Exploring mutations in a minibinder against a Sinorhizobium DUF1344 protein

The starting design is a 75-residue minibinder that lays two helices across the strands and adjoining loops of its target, a DUF1344 domain-containing protein from Sinorhizobium. None of these binders was made or tested; all structures and binding effects are computed.

Target sequence: MSTFVKSTVLAVFIGFGAGAASAATVSGTIEHVYPRHHTIMLNDHLFRMSTRAFDSARMRRGEAVRVTYHWRHGHRWATEIRSV

Starting binder sequence: SEELERIRRELRSERSYLKMLRKTLREFIAAYKAAVADGSPQGREDAAAYADQIRGLRKEIREVEARIRKLEAAL

Predicted structure:
């Protein structure tokens, strides 16, 4: 079945070359939540965030969200997550 | 017991997380190799950035692996 939004491998490579300042936005359904790591999985990718953001968002598996992120230390670092 | 069930849940979660970290690492290694093969000044800059990301991922993978061993020992 089709997916809502995809991140491409090409977009990831280009983003790395730009020094990680560029933000990107994707939408998807939360597939897993990793509370210990303040991380969620959607679109088959991990998205990490601050402890405060993770605790405030109260995200659950199955929720449809829109995530704004940039690359940081090997992770897609989410700076904004909104329910859709 | 409630504690053992909590440990089992954490273990399943950590194993799932580790699988995703390893997938991410493989993607970064592929990106690093492509940047090195490019050979341009931009390719070298990209390779340095990927190498830094790979170093961070490897460190976290080791930490998660150690936690999994600790959880397994607690069962």
């Amino acid at each position: 079945m089709s997916t809502f939004v995809k991140s491409t491998v090409l977009a990831v490579f280009i983003g790395f070359g730009a020094g990680a300042a560029s933000a990107a936005t994707v939408s998807g359904t939360i597939e897993h939540v990793y509370p210990r790591h303040h991380t969620i999985m959607l679109n088959d990718h991990l998205f990490r965030m601050s402890t405060r953001a993770f605790d405030s968002a109260r995200m659950r598996r199955g929720e449809a969200v829109r995530v704004t992120y940039h690359w940081r230390h090997g992770h897609r670092w989410a700076t904004e997550i909104r329910s859709v | 017991s409630e504690e053992l069930e909590r440990i089992r849940r954490e273990l399943r979660s950590e194993r799932s997380y580790l699988k995703m970290l390893r997938k991410t690492l493989r993607e970064f290694i592929a990106a690093y190799k492509a940047a090195v093969a490019d050979g341009s000044p931009q390719g070298r800059e990209d390779a340095a950035a990927y190498a830094d990301q790979i170093r961070g991922l490897r460190k976290e993978i080791r930490e998660v692996e150690a936690r999994i061993r600790k959880l397994e020992a607690a069962l």

On the binder's first helix, Y17 rests against target Y34, H37, T39 and L46, and M20 covers target M41, D44, H45 and L46. Binder E14, S16 and K23 add hydrogen bonds, and binder F28 meets target F16, W71 and G74. On the second helix, Q53 holds the backbone of target G74, E60 forms a salt bridge with target R48, and R67 lies beside target R36. Each variant is built on the best design so far and compared with it.

The first mutation is L57F, at a second-helix leucine that only grazes target G74 and H75. L57F appears highly detrimental to predicted binding and is dropped. The variant cannot be placed on the target with confidence, so its contacts are unknown. The ring may need more room than this loop allows.

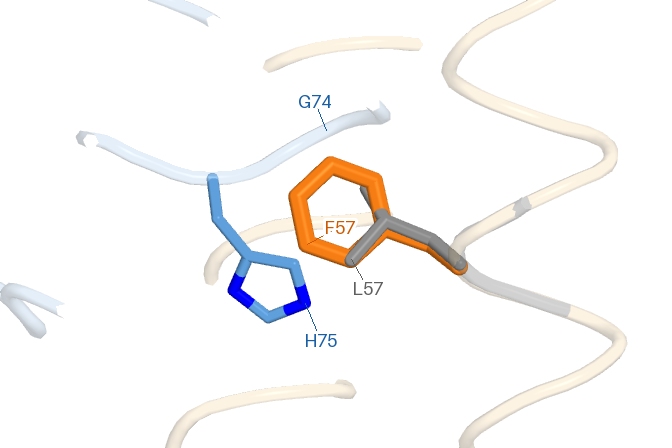
L57F beside target G74 and H75, with the variant overlaid on the earlier pose, the old side chain in gray, the new one in orange and target residues in blue. In every panel, a dashed line is a polar contact in that particular model; a bond that most other predictions lack is treated as absent in the text.

E14D+A49D shortens a glutamate that touches and hydrogen-bonds to target H37, and charges an alanine with no lasting contact. Against the target, this variant is predicted to perform far worse than the starting design. No reliable binding arrangement emerges. Aspartate may fall short of target H37, and it also favors helices less than either original residue, but the two mutations cannot be judged separately.

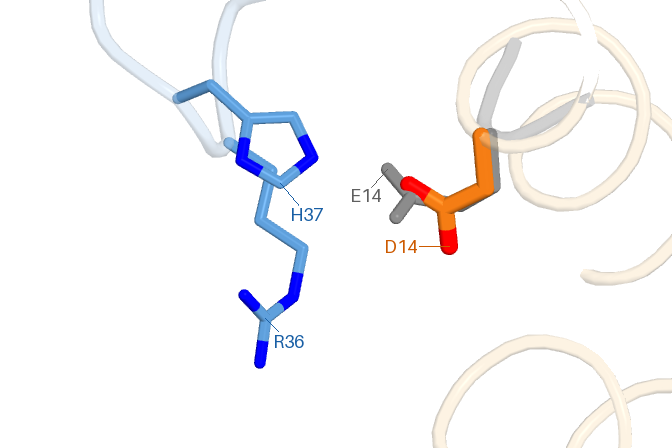
E14D, overlaid on the earlier pose, near target R36 and H37.

R67Y replaces the second-helix arginine that lies against target R36, positive charge beside positive charge. With R67Y, the binder ends up binding better in the prediction, and this becomes the best design so far. The tyrosine still rests on target R36, which gains a salt bridge to binder E14. The benefit probably comes from removing repulsion while preserving packing.

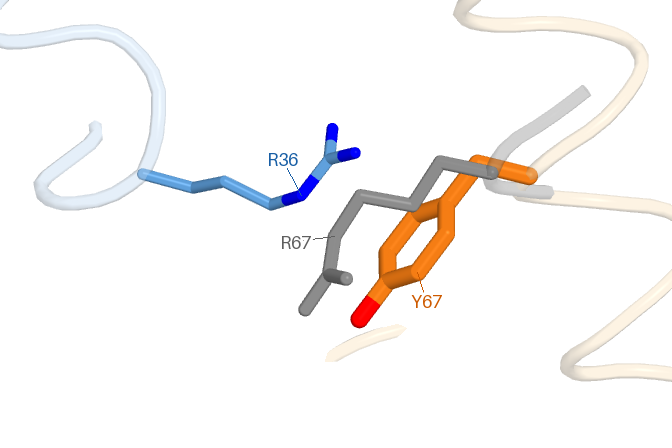
R67Y next to target R36.

L21F+A34E alters two first-helix residues: L21, which brushes target L46 and H75, and A34, which touches target L10. The expected effect on affinity is strongly detrimental, and the pair is discarded. F21 fits against target L46 and H75, while E34 holds no contact. Elsewhere, binder M20 leaves target H45, and binder K23 and E60 lose their hydrogen bonds to target D44 and H75. The ring may wedge the surfaces apart, although A34E could contribute.

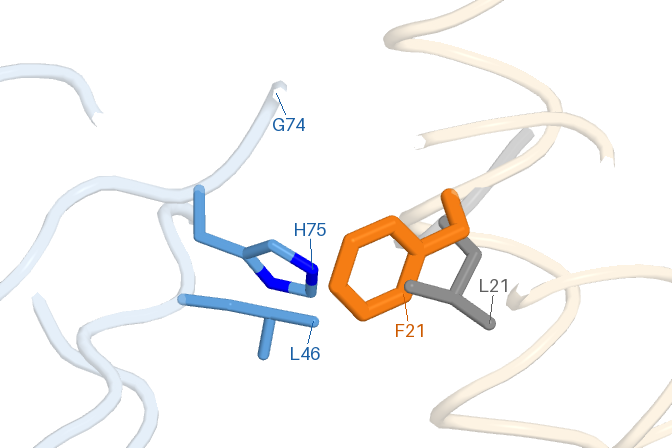
L21F among target L46, G74 and H75.

D46N neutralizes a second-helix aspartate that has no stable partner on the target. Under D46N, predicted binding is essentially unaffected, so the aspartate stays. The asparagine merely skims target F16, G17 and A18, presumably too lightly to matter.

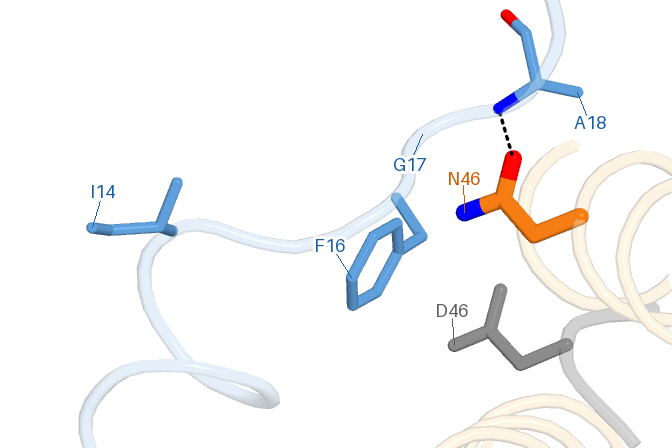
D46N near target I14, F16, G17 and A18.

L21W+Q53E enlarges the leucine near target L46 and H75, and charges the glutamine that touches target H73 and G74 and bonds to the latter's backbone. The pair appears very detrimental to modelled binding and is not kept. W21 presses on target L46 and H75, and binder M20 again leaves target H45. E53 retains the backbone bond but loses target H73. Crowding at binder position 21 is plausible, as is a cost for putting a charge against the loop.

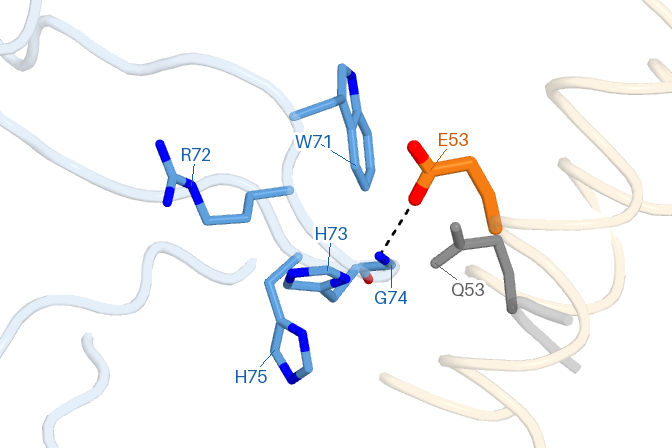
Q53E beside the target stretch from W71 to H75.

F28W+V64Y enlarges F28, which sits on target W71 and G74, and V64, which just reaches target H37. The variant is predicted to perform on par with the best design so far, which stays in place. W28 adds contact with target I14 and a hydrogen bond to the backbone of target G74, while Y64 touches and bonds to target H37. Other gains include a salt bridge from binder E27 to target R76. The contacts do not explain why these additions bring no advantage.

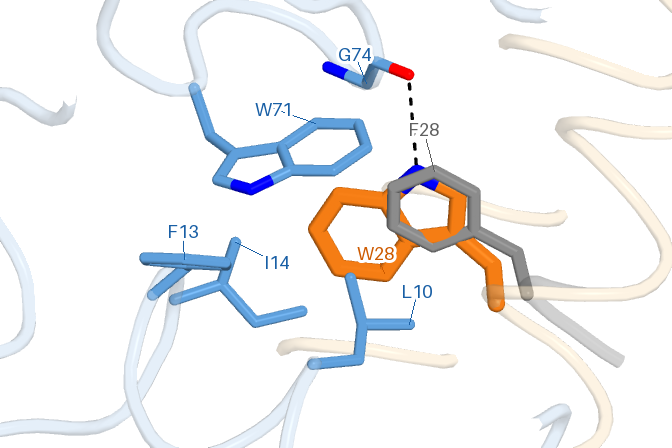
F28W with target L10, F13, I14, W71 and G74.

Y17E replaces the tyrosine that nestles among target Y34, H37, T39 and L46 and hydrogen-bonds to target R48. The binder ends up with far weaker predicted binding, and the tyrosine is retained. The modelled complex is too uncertain to read contacts from. Glutamate might seem a natural partner for arginine, but it probably cannot replace a broad ring on this partly hydrophobic patch.

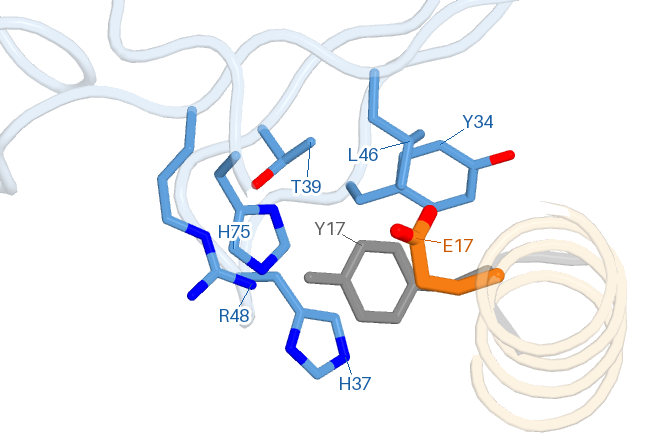
Y17E, overlaid on the earlier pose, among target Y34, H37, T39, L46 and R48.

Y17F+F28P removes the hydroxyl that bonds to target R48 and swaps the ring on target W71 and G74 for proline. No real effect on affinity is expected, and neither mutation is adopted. F17 keeps the tyrosine's packing, while P28 makes no lasting contact. Binder Q53 loses its backbone bond, but binder E27 pairs with target R76 and binder L57 settles on target H75. Set beside Y17E, this suggests that the ring matters more than its hydroxyl.

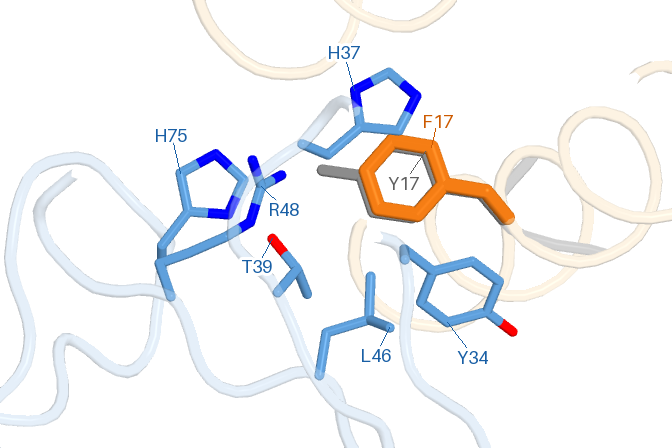
Y17F among target Y34, H37, T39, L46 and R48.

A37P changes an alanine late in the first helix that does not engage the target. Under A37P, computed binding is about the same, and the alanine stays. The proline does not engage the target either. Proline usually disrupts helices, but may cost little so near the end of this one.

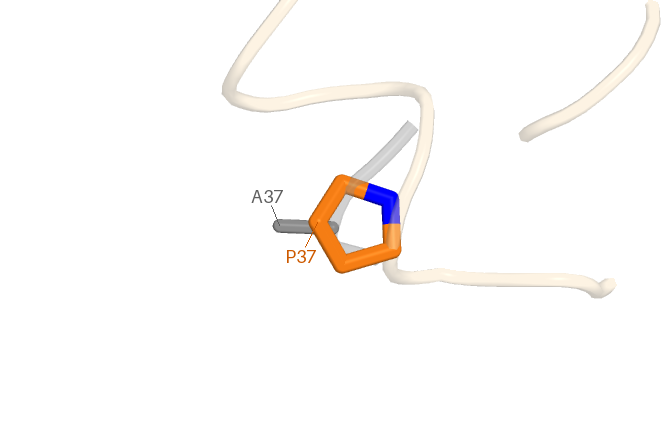
A37P, with the old binder overlaid on the new pose and no target residue near enough to draw.

L21Y+Q53A replaces the leucine bordering target L46 and H75 and trims the glutamine that holds target H73 and G74. The combination appears severely detrimental to predicted binding and is set aside. Y21 contacts both its neighbors and hydrogen-bonds to target H75, while A53 loses the backbone bond. Binder M20, K23 and E60 give up the same contacts as with L21F+A34E. Every aromatic tried at position 21 accompanies a large loss, which points to excess bulk, though none is tested alone.

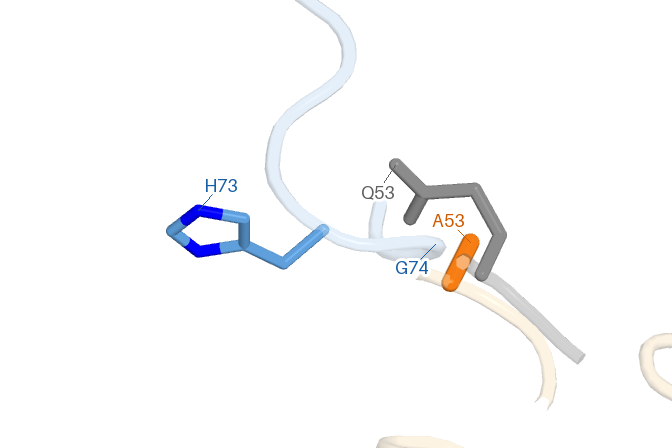
Q53A beside target H73 and G74.

A37L+Y50A changes an alanine with no target partner and a second-helix tyrosine that, in the best design so far, only brushes target I14. Against the target, the variant is expected to perform about as well as before, and it is not carried forward. Neither new residue makes a stable contact, so the large ring at position 50 seems dispensable.

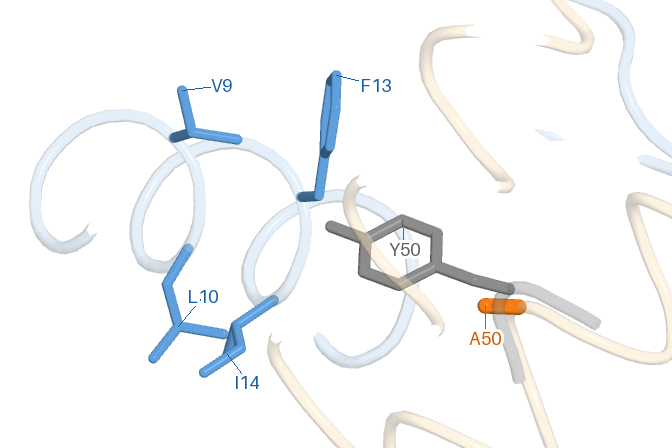
Y50A near target V9, L10, F13 and I14.

D38S+Q53N replaces a non-contacting aspartate at the end of the first helix and shortens the glutamine on target H73 and G74. As for this pair, the binder ends up with better predicted binding, and both mutations join R67Y in the best design so far. S38 has no steady partner, while N53 keeps the packing and backbone bond at target G74. A shorter amide may hold that bond with less flexibility to lose, but no new contact explains the gain, and D38S may share in it.

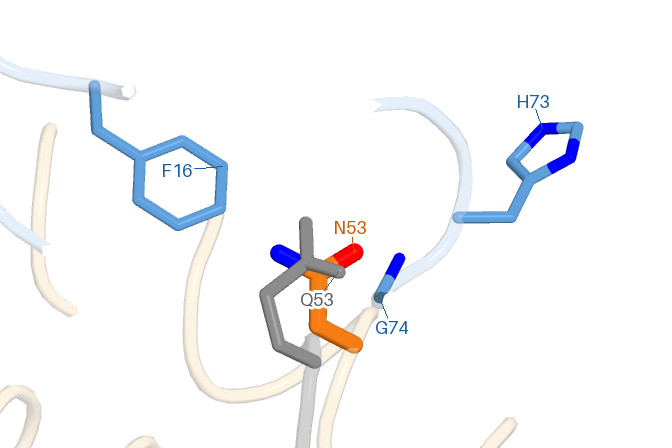
Q53N with target F16, H73 and G74.

E27L+Y50V changes a first-helix glutamate that grazes target T8 and the tyrosine that now leans on target F16. The expected effect on affinity is negligible, so the design stays as it is. Neither new side chain holds on to the target, though binder N53 picks up target H73. Again, position 50 seems to contribute little.

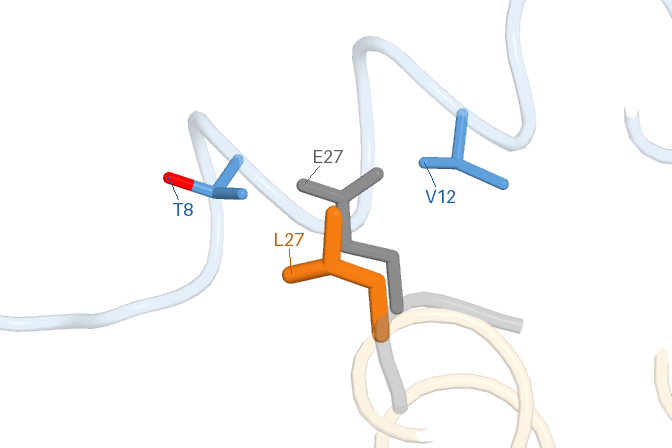
E27L near target T8 and V12.

S13F+Y50M replaces a first-helix serine in faint contact with target Y34, along with the tyrosine on target F16. Under S13F+Y50M, predicted binding is worse, and the pair is dropped. F13 reaches target P35, and M50 has no lasting contact. Since alanine and valine are tolerated at position 50 in other pairs, the bulky F13 is the likelier cause, despite its new contact.

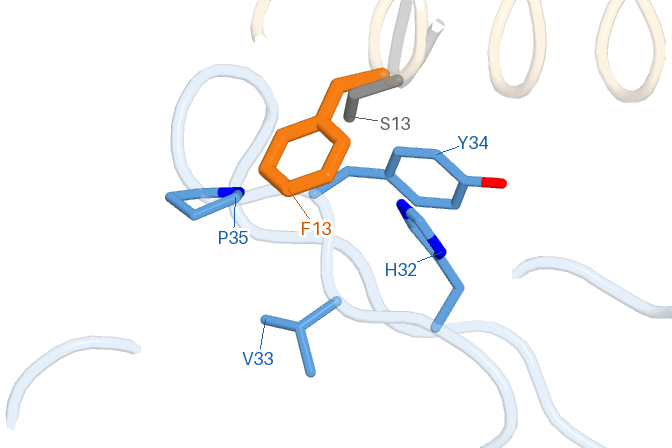
S13F beside target H32, V33, Y34 and P35.

E14K+F28H reverses the charge of the glutamate that pairs with target R36 and bonds to target H37, and changes the ring touching target F16, W71 and G74. This appears highly detrimental to computed binding, and neither mutation is kept. The binder shifts, with K14 still bonded to target H37 and H28 touching only target W71. Binder E10 takes over the salt bridge to target R36, but binder Y67 loses its packing there and binder K23 loses its salt bridge to target D44. A positive charge near target R36 is a likely culprit, consistent with R67Y, although F28H may add to the loss.

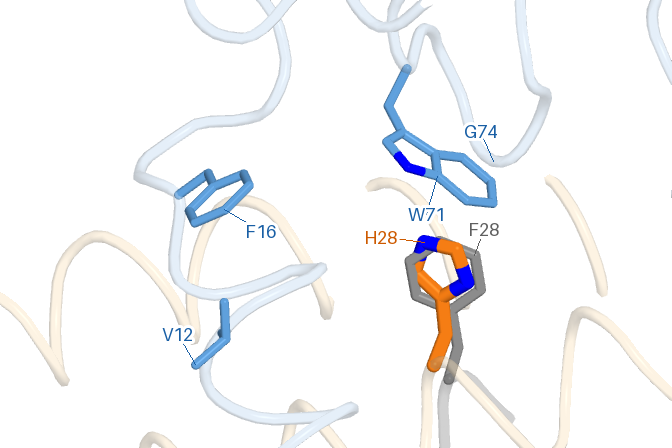
F28H with target V12, F16, W71 and G74.

M20G+F28N removes the methionine side chain covering target M41, D44, H45 and L46, and puts a small amide in place of the ring on target F16, W71 and G74. Against the target, the variant is predicted to perform better than the best design so far, and takes its place. The binder shifts, leaving G20 in light contact with target M41 and L46, while N28 touches target G74 and bonds to its backbone. Binder L21, K23 and N53 gain packing on target L46, H45 and H73, respectively. Smaller side chains may let the helices seat more snugly, but neither mutation can be credited alone.

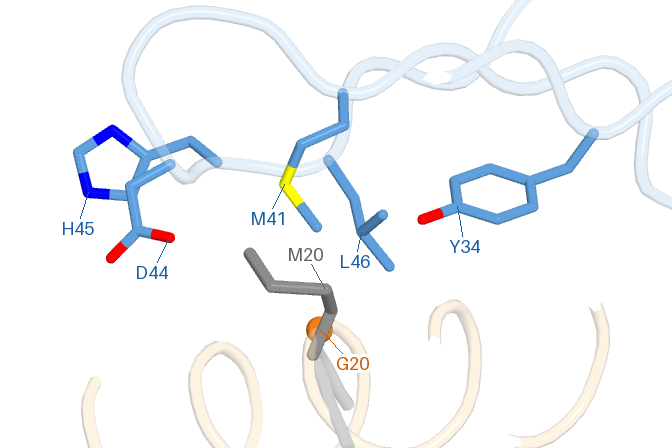
M20G facing target Y34, M41, D44, H45 and L46.

The best design overall carries M20G+F28N+D38S+Q53N+R67Y. It is predicted to bind far better than the starting design, and its interface is modelled with confidence.

Final binder sequence: SEELERIRRELRSERSYLKGLRKTLRENIAAYKAAVASGSPQGREDAAAYADNIRGLRKEIREVEAYIRKLEAAL

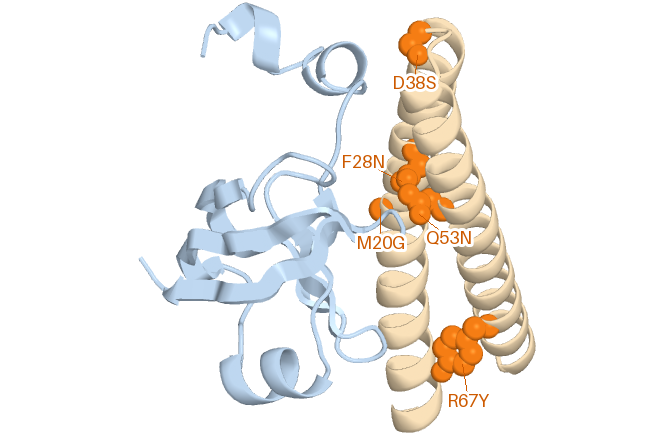
The final complex, with the target in pale blue, the binder in pale orange and the side chains that differ from the start as orange spheres.

The predictions favor an aromatic ring at binder position 17, lying on target Y34, H37, T39 and L46. Around target R36, they favor glutamate at binder position 14 and a neutral tyrosine at 67. Short amides at binder positions 28 and 53 suit the backbone of target G74, alongside glycine at 20, though these choices are supported only by paired mutations. Unchanged polar residues complete the main interface: binder S16 with target Y34, binder K23 with target D44, binder E27 with target H45 and R76, and binder E60 with target R48 and H75.

Binder positions 37, 46 and 50 seem tolerant, whereas 21 and 57 are best left as leucines against target L46 and H75. The predictions argue against losing the ring at 17, putting positive charge near target R36, and adding aromatic bulk at 57 or, probably, at 21 and 13.